Q: A methionine sits in a strand of the target, an ABM domain-containing protein from an unclassified Paenibacillus, and a nanobody is modelled against it. These are the sequences, each numbered sequentially.

Target: MMEQMTDMKSQENEVLELVMFRLKADTDPKQFIAAAGILEQLLANQIPGFVRRSLLCTEDGTSWTDLISWKDMQSAVSALKQLPATVEFKNFASMIDPQDMVMRHLIPAQKWGTES

Starting nanobody: QVQLVESGGGSVQAGGSLRLSCAASGSLSDSSAVGWFRQAPGKEREGVAALLNFLGSTYYADSVKGRFTVSLDNAKNTVYLQMNSLKPEDTALYYCAARELEGRGGLREEDFDYWGQGTQVTVSA

Co-folded model of the target and the binder:
Amino acid sequence: MMEQMTDMKSQENEVLELVMFRLKADTDPKQFIAAAGILEQLLANQIPGFVRRSLLCTEDGTSWTDLISWKDMQSAVSALKQLPATVEFKNFASMIDPQDMVMRHLIPAQKWGTES
Amino acid sequence: QVQLVESGGGSVQAGGSLRLSCAASGSLSDSSAVGWFRQAPGKEREGVAALLNFLGSTYYADSVKGRFTVSLDNAKNTVYLQMNSLKPEDTALYYCAARELEGRGGLREEDFDYWGQGTQVTVSA
């Protein structure tokens, strides 16, 4: 009973940060993924409210999505203001083409399916 | 609801310098990008320089690299464009612009949400 209620409450304020982009010309995807991993260490260890992250791309490797789960909107917004000053983020972001990016902060309207 | 007001335009001889200022009514650090566009007579408006707050970097058009510097003073809510080694080709109406954090974002003029009125820069031979 308490464990079910705790799980439900922990998801009430969840914010999904969706960032869609392309890499700069001649960027090695392995170097980009490595830089994303270094940024992951910072997110996991030092950035309040970080929950999980998926770095995704299309089968042809041309379009990328960084999908980040935050505890709440305040955590997501605070991270956006804090991260650009860090070396880890600067290295990661330096490989991203600034044209035609999309950023959205989304709240779950409804979820279907099984968790496992 | 950000209002942008440019100043610092004027006339200068080739090789000279000018500094443009853009004062904002709201916090520019909450924008995903802030920067400068220009429109020369008979030409389309083009991006000149921008601070990409979301990415933590700067952008410069190839024609101005090494000559122009964009910067932000958060305390004064003011973005600057330092223009050195000016050429007659730099003659244009210069606009300050800012882009919201959410949504589709690029560096084209249609990607920017708030615009100033423009300030004229004239560079004589």

How do they meet?

A: That residue is target Met103. The binder's CDR3 runs along its strand and the preceding loop, CDR2 lies against a nearby hydrophobic patch, and CDR1 reaches a helix. Every structure and outcome here is computed, and none is measured. Mutations are in the binder, and each candidate is compared with the baseline, the best design so far.

Q: Binder Gly56 in CDR2 grazes target Pro84, and Gly105 in CDR3 forms backbone hydrogen bonds with target Asp100 and Met101. True or false: p.Gly56Tyr + p.Gly105Lys is predicted to favor binding.

A: False; it is predicted to disfavor binding, and no reliable pose emerges. Either large side chain might crowd the interface.

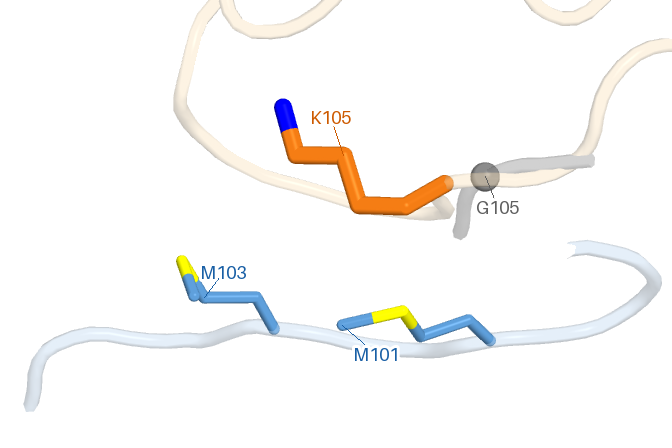
Here p.Gly105Lys is shown by target Met101 and Met103, with the old side chain gray, the new one orange and target residues blue, as in all close-ups. The close-ups each come from a single predicted structure, whose polar contacts are dashed; only those that persist from model to model count as bonds in the text.

Q: Binder Gly103 in CDR3 pairs backbone to backbone with target Met103. Is predicted binding weaker or stronger with p.Gly103Arg?

A: Weaker, and the pose becomes uncertain. Close strand pairing may leave no room for a side chain, or need a backbone shape that glycine adopts most easily.

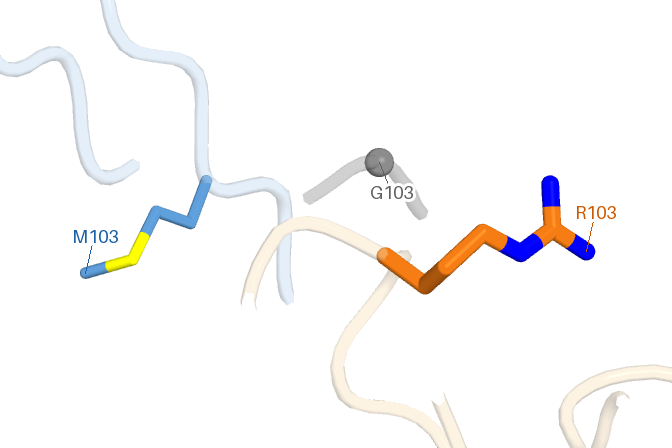
The p.Gly103Arg variant is laid onto the earlier pose, beside target Met103.

Q: Both CDR3 glycines just discussed bond to the target's backbone. Is predicted binding lost with p.Gly103Tyr + p.Gly105Phe?

A: Yes, it declines sharply, with no dependable placement. Two rings plausibly obstruct the backbone pairing, though their effects can't be separated.

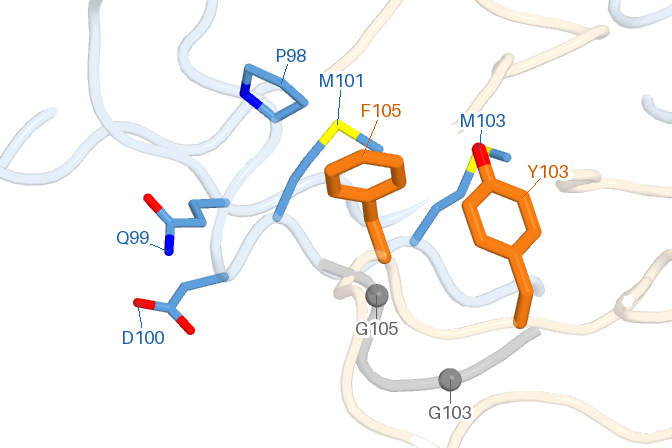
Both p.Gly103Tyr and p.Gly105Phe appear with target Pro98 through Met101, and Met103.

Q: Binder Thr58 in CDR2 has no lasting contact. Glu102 in CDR3 rests against target Arg104 and His105, hydrogen-bonding to the histidine's side chain and backbone. Does p.Thr58Asn + p.Glu102Asp make a better or worse predicted binder?

A: Neither; it stays comparable and isn't kept. Asn58 remains unengaged, while Asp102 preserves those bonds and adds contact with target Met103, so a shorter acid seems adequate. Elsewhere, binder Leu55 gains target Ile96, Phe54 loses target Val19 and Leu80, and Leu107 loses its bond to target Gln99.

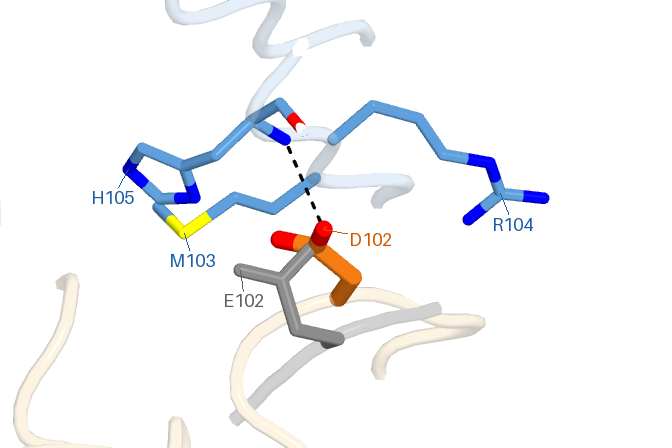
Target Met103, Arg104 and His105 accompany p.Glu102Asp.

Q: Binder Phe54 in CDR2 nestles against target Val19, Leu80, Met101 and Met103. Leu107 in CDR3 touches target Gln99 and hydrogen-bonds to it through its own backbone. Would p.Phe54Tyr + p.Leu107Pro improve the binder?

A: Probably not; the prediction looks worse, and the pose is unresolved. Tyrosine may put a hydroxyl among greasy residues, while proline lacks a backbone NH and restricts the loop.

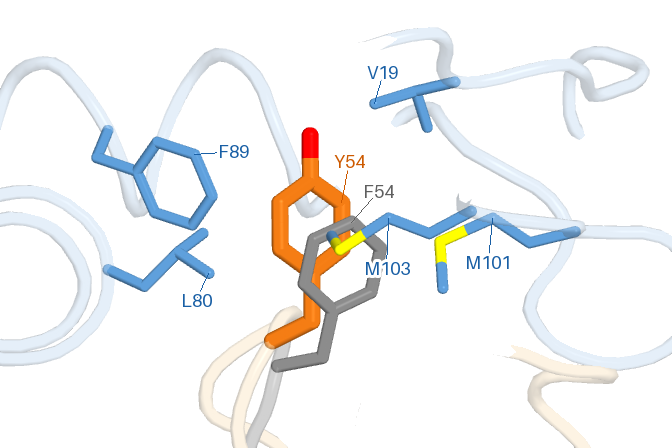
Around p.Phe54Tyr are target Val19, Leu80, Phe89, Met101 and Met103.

Q: Binder Phe54 occupies that patch, and Glu102 holds target His105. True or false: p.Phe54Trp + p.Glu102Met should favor binding.

A: False; it is expected to disfavor binding, and no convincing complex forms. Tryptophan may be too large, and methionine can't reproduce a carboxylate's hydrogen bonds.

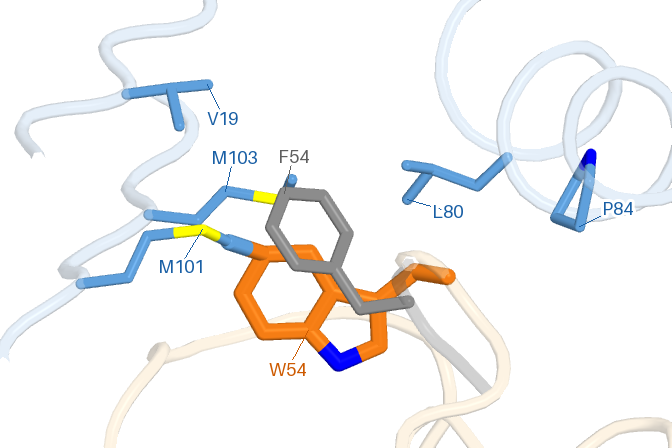
The view of p.Phe54Trp includes target Val19, Leu80, Pro84, Met101 and Met103.

Q: Binder Leu55 in CDR2 leans on target Pro98 and Met101, and Gly103 pairs with target Met103. Weaker or stronger in the model: p.Leu55Ile + p.Gly103Val?

A: Weaker, without a trustworthy pose. Both new residues branch close to the backbone, which could hinder a tight fit. Replacing Gly103 alone has already proved costly in the predictions.

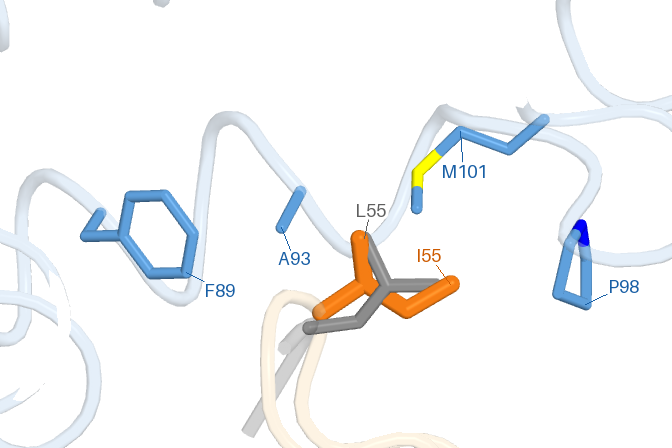
Target Phe89, Ala93, Pro98 and Met101 surround p.Leu55Ile.

Q: Besides Leu55 on target Pro98 and Met101, binder Arg104 in CDR3 touches target Val102. Is predicted binding lost with p.Leu55Arg + p.Arg104Gln?

A: Yes, it falls steeply, and the placement is unclear. Burying a charge in the hydrophobic patch is a likely cost, though losing the CDR3 arginine could contribute.

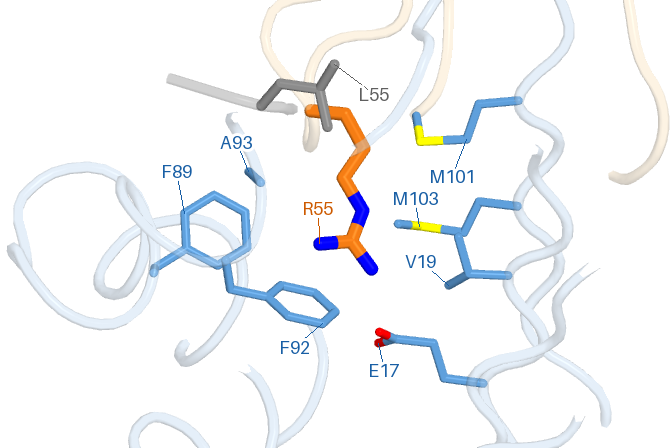
Here p.Leu55Arg appears with target Glu17, Val19, Phe89, Phe92, Ala93, Met101 and Met103.

Q: With those same starting contacts, does p.Leu55Val + p.Arg104Trp give a better or worse predicted binder?

A: A worse one, with no settled pose. Valine may fall short of the patch, or tryptophan may fit poorly beside the target's strand.

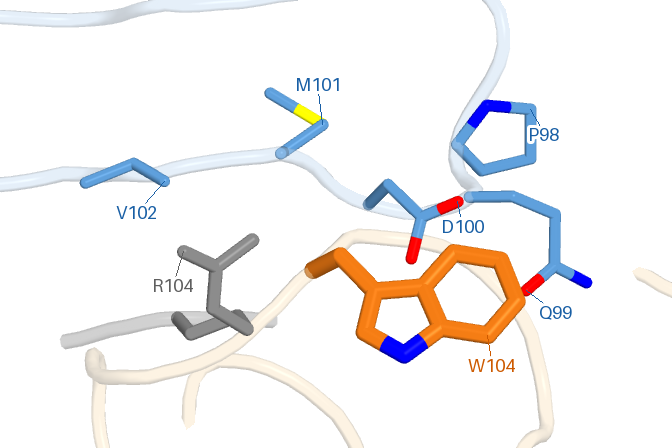
The p.Arg104Trp variant is laid onto the earlier pose, by target Pro98 through Val102.

Q: Binder Asp30 in CDR1 forms a salt bridge with target Lys81, and Leu107 engages target Gln99. Would p.Asp30His + p.Leu107Gln improve the binder?

A: Probably not; it is modelled as worse, and its position is doubtful. Histidine removes the negative charge and glutamine gives up a nonpolar surface, so either could be responsible.

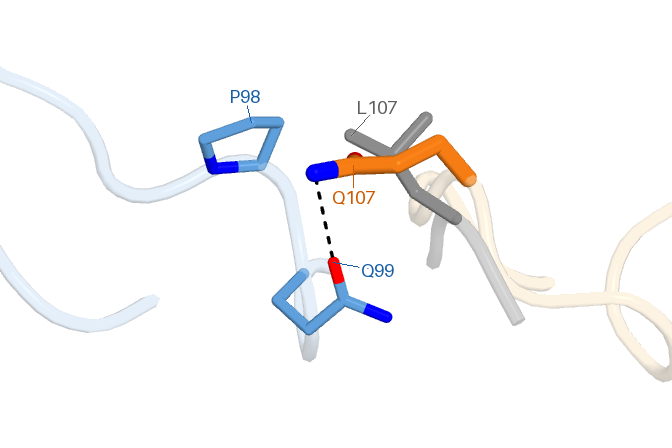
Target Pro98 and Gln99 are drawn beside p.Leu107Gln.

Q: Binder Phe54 touches target Val19, Leu80, Met101 and Met103, while Arg99 in CDR3 has no regular contact. True or false: p.Phe54Leu + p.Arg99Gln is predicted to favor binding.

A: True, by a large margin, and this becomes the baseline. Leu54 touches just the two methionines, and the new glutamine stays off the target. Binder Arg108 replaces Leu107 in resting against target Gln99. Binder Asp111 hydrogen-bonds to that residue, although it also nears the like-charged target Asp100. A smaller hydrophobe may seat better, or removing the arginine may settle CDR3; neither mutation is isolated.

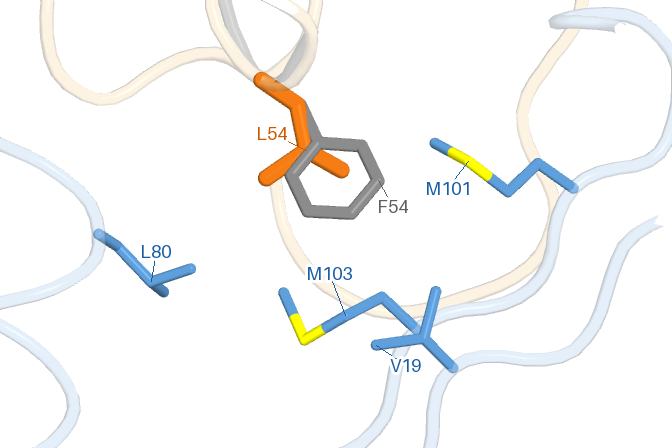
Around p.Phe54Leu are target Val19, Leu80, Met101 and Met103.

Q: In CDR3, Leu101 lies against target Met103, and Gly106 skims target Pro98, Gln99 and Asp100. Is predicted binding weaker or stronger with p.Leu101Ser + p.Gly106Arg?

A: Much weaker, with no credible pose. Serine probably leaves the methionine less covered, and arginine may crowd the target's loop.

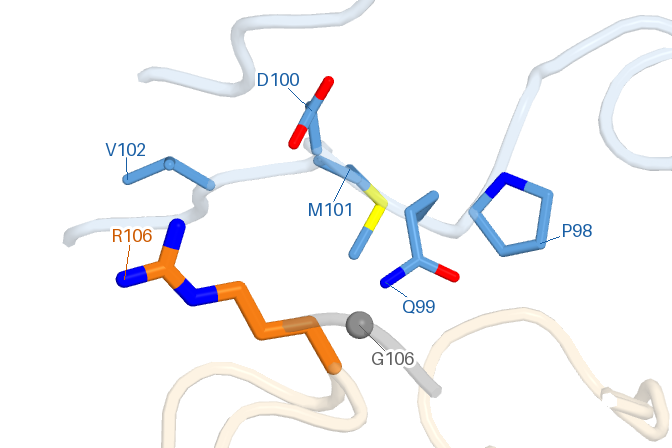
Target Pro98 through Val102 accompany p.Gly106Arg.

Q: Binder Ser31 in CDR1 makes no sustained contact. Is predicted binding lost with p.Ser31Phe?

A: No, it's gained, and the mutation joins the baseline. Phe31 has no sustained contact either, so the interface doesn't explain the gain.

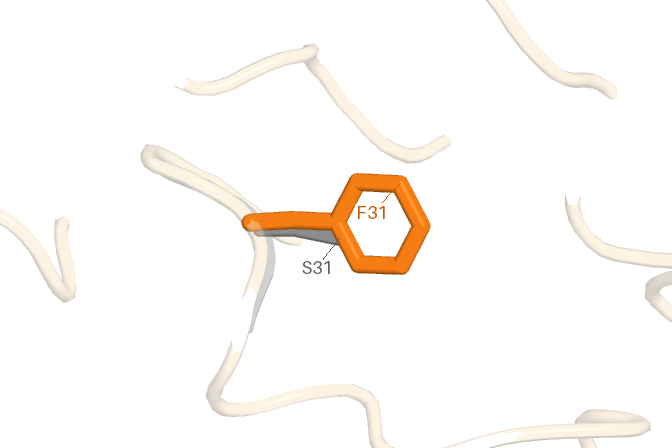
No target residue is near enough to be drawn with p.Ser31Phe.

Q: Binder Arg104 now touches target Val102 and Asp100, forming a salt bridge with the latter. Gly105 bonds to the backbone of target Asp100 and Met101. Does p.Arg104Asp + p.Gly105Phe make a better or worse predicted binder?

A: A worse one, and the pose shifts. Asp104 now meets target Arg104 and the backbone of His105, while Phe105 touches both methionines and pairs with target Met103. The salt bridge from binder Asp30 to target Lys81 disappears. CDR3 seems to slide along the strand, perhaps pushed by charge repulsion from target Asp100 or by the ring's bulk.

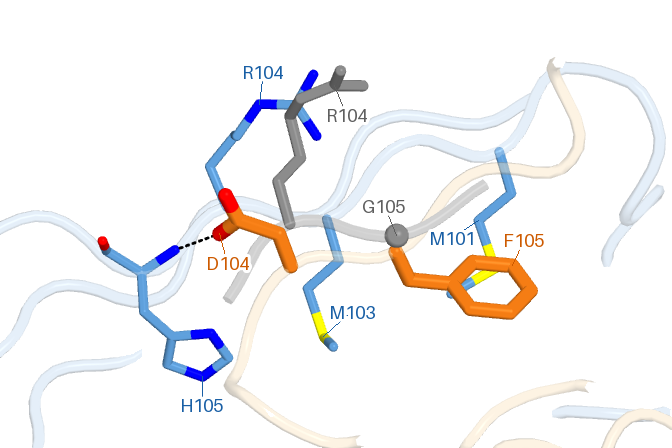
The old binder is laid onto the new pose for p.Arg104Asp + p.Gly105Phe, with target Met101, Met103, Arg104 and His105.

Q: Binder Leu55 now spans target Ala93, Ile96, Pro98 and Met101, and Gly105 has its usual backbone bonds. Would p.Leu55Ile + p.Gly105Phe improve the binder?

A: Probably not; the prediction looks far worse. Ile55 loses target Ile96. Phe105 keeps the backbone bonds and touches both methionines, but binder Arg104, Leu107 and Arg108 give up interactions with the target's loop. The ring may disturb its neighbors, or isoleucine may fit less well.

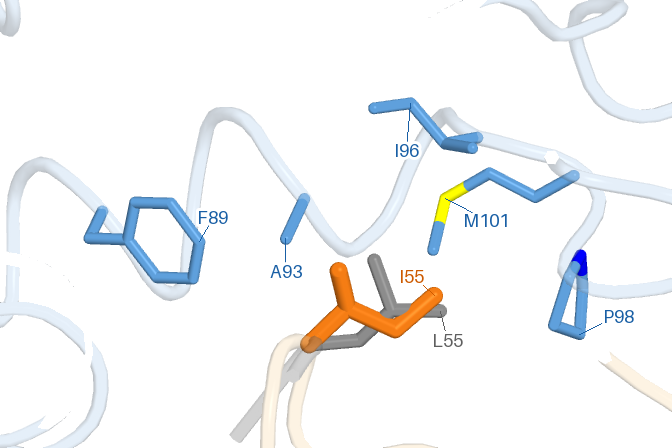
Target Phe89, Ala93, Ile96, Pro98 and Met101 surround p.Leu55Ile.

Q: Binder Arg108 in CDR3 rests against target Gln99. True or false: p.Arg108Leu should favor binding.

A: False; predicted binding is essentially unaffected, and the baseline stands. Leu108 keeps that contact, though binder Leu101 loses target Leu80. The charge here seems dispensable.

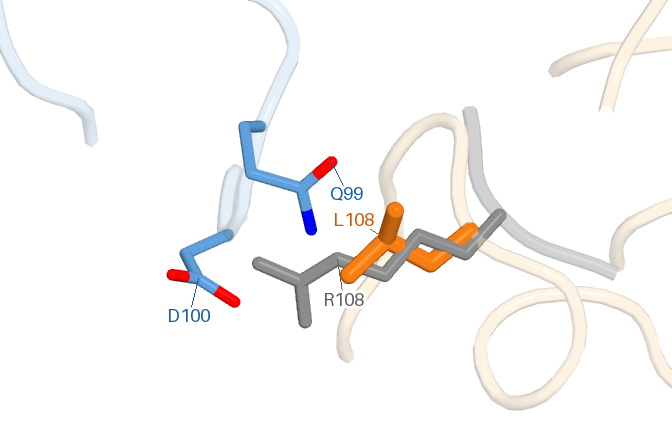
Target Gln99 and Asp100 are drawn beside p.Arg108Leu.

Q: Binder Leu55 covers the patch from target Ala93 to Met101, and Gly103 pairs with target Met103. Weaker or stronger in the model: p.Leu55Ile + p.Gly103Phe?

A: Far weaker, in a displaced pose. Ile55 again misses target Ile96, and Phe103 pairs with target His105 instead. Binder Glu102 loses its bond to that histidine's backbone, and Leu101 leaves target Met103. The slipped pairing suggests, once more, that the original arrangement needs glycine at 103.

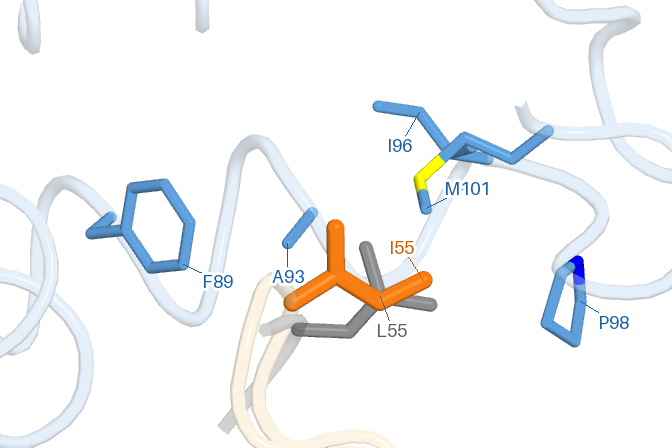
Here p.Leu55Ile is seen with target Phe89, Ala93, Ile96, Pro98 and Met101.

Q: Binder Asn53 in CDR2 brushes target Pro84, and Gly105 bonds to the backbone of target Asp100 and Met101. Is predicted binding lost with p.Asn53Leu + p.Gly105Leu?

A: No, it's gained, and both mutations are kept. Leu53 still only brushes the proline. Leu105 preserves the backbone bonds and adds contact with target Met101, while binder Leu54 loses that methionine, Leu55 loses target Ile96, and Arg104 draws back from target Asp100. Leucine may cover the methionine without a ring's bulk, but the credit could belong to either mutation.

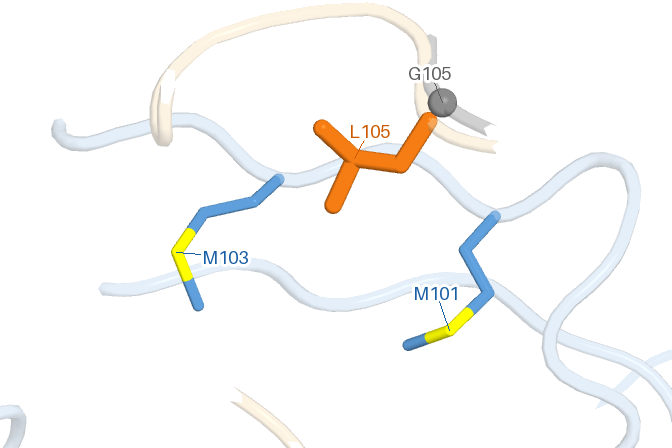
Target Met101 and Met103 accompany p.Gly105Leu.

Q: Which design is best overall?

A: That one, carrying p.Ser31Phe + p.Asn53Leu + p.Phe54Leu + p.Arg99Gln + p.Gly105Leu. It is predicted to bind far better than the start, with a confidently modelled interface.

Final nanobody: QVQLVESGGGSVQAGGSLRLSCAASGSLSDFSAVGWFRQAPGKEREGVAALLLLLGSTYYADSVKGRFTVSLDNAKNTVYLQMNSLKPEDTALYYCAAQELEGRLGLREEDFDYWGQGTQVTVSA

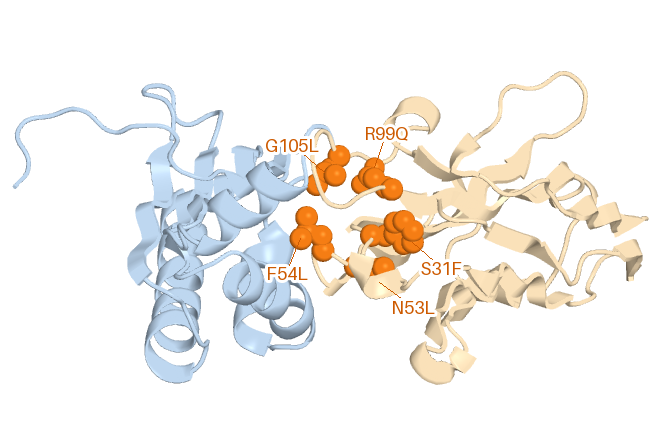
The whole final complex has the target in pale blue, the binder in pale orange and the changed side chains as orange spheres.

Q: What does this target want from a binder?

A: The predictions favor backbone pairing along target Asp100 to Met103, flanked by aliphatic side chains. Binder position 103 prefers glycine, while 105 can keep its backbone bonds as leucine. Leucines at binder 54, 101 and 105 cover the two target methionines, with Leu101 also reaching target Leu80. Binder Leu52, Leu55 and Leu107 meet target Pro98, and Leu55 extends to target Ala93 and Met101.

At the edges, they favor an acid at binder 102, glutamate or aspartate, for target His105. Binder Leu107's backbone and Asp111 hydrogen-bond to target Gln99. Binder Arg108 forms a salt bridge with target Asp100, though leucine does about as well in the earlier baseline.

The clearest thing to avoid is a side chain at binder 103. Candidates also fare worse with tyrosine or tryptophan at 54, lysine or phenylalanine at 105, or any tested replacement of Leu55 or Arg104, although those mutations all come in pairs and the blame is uncertain.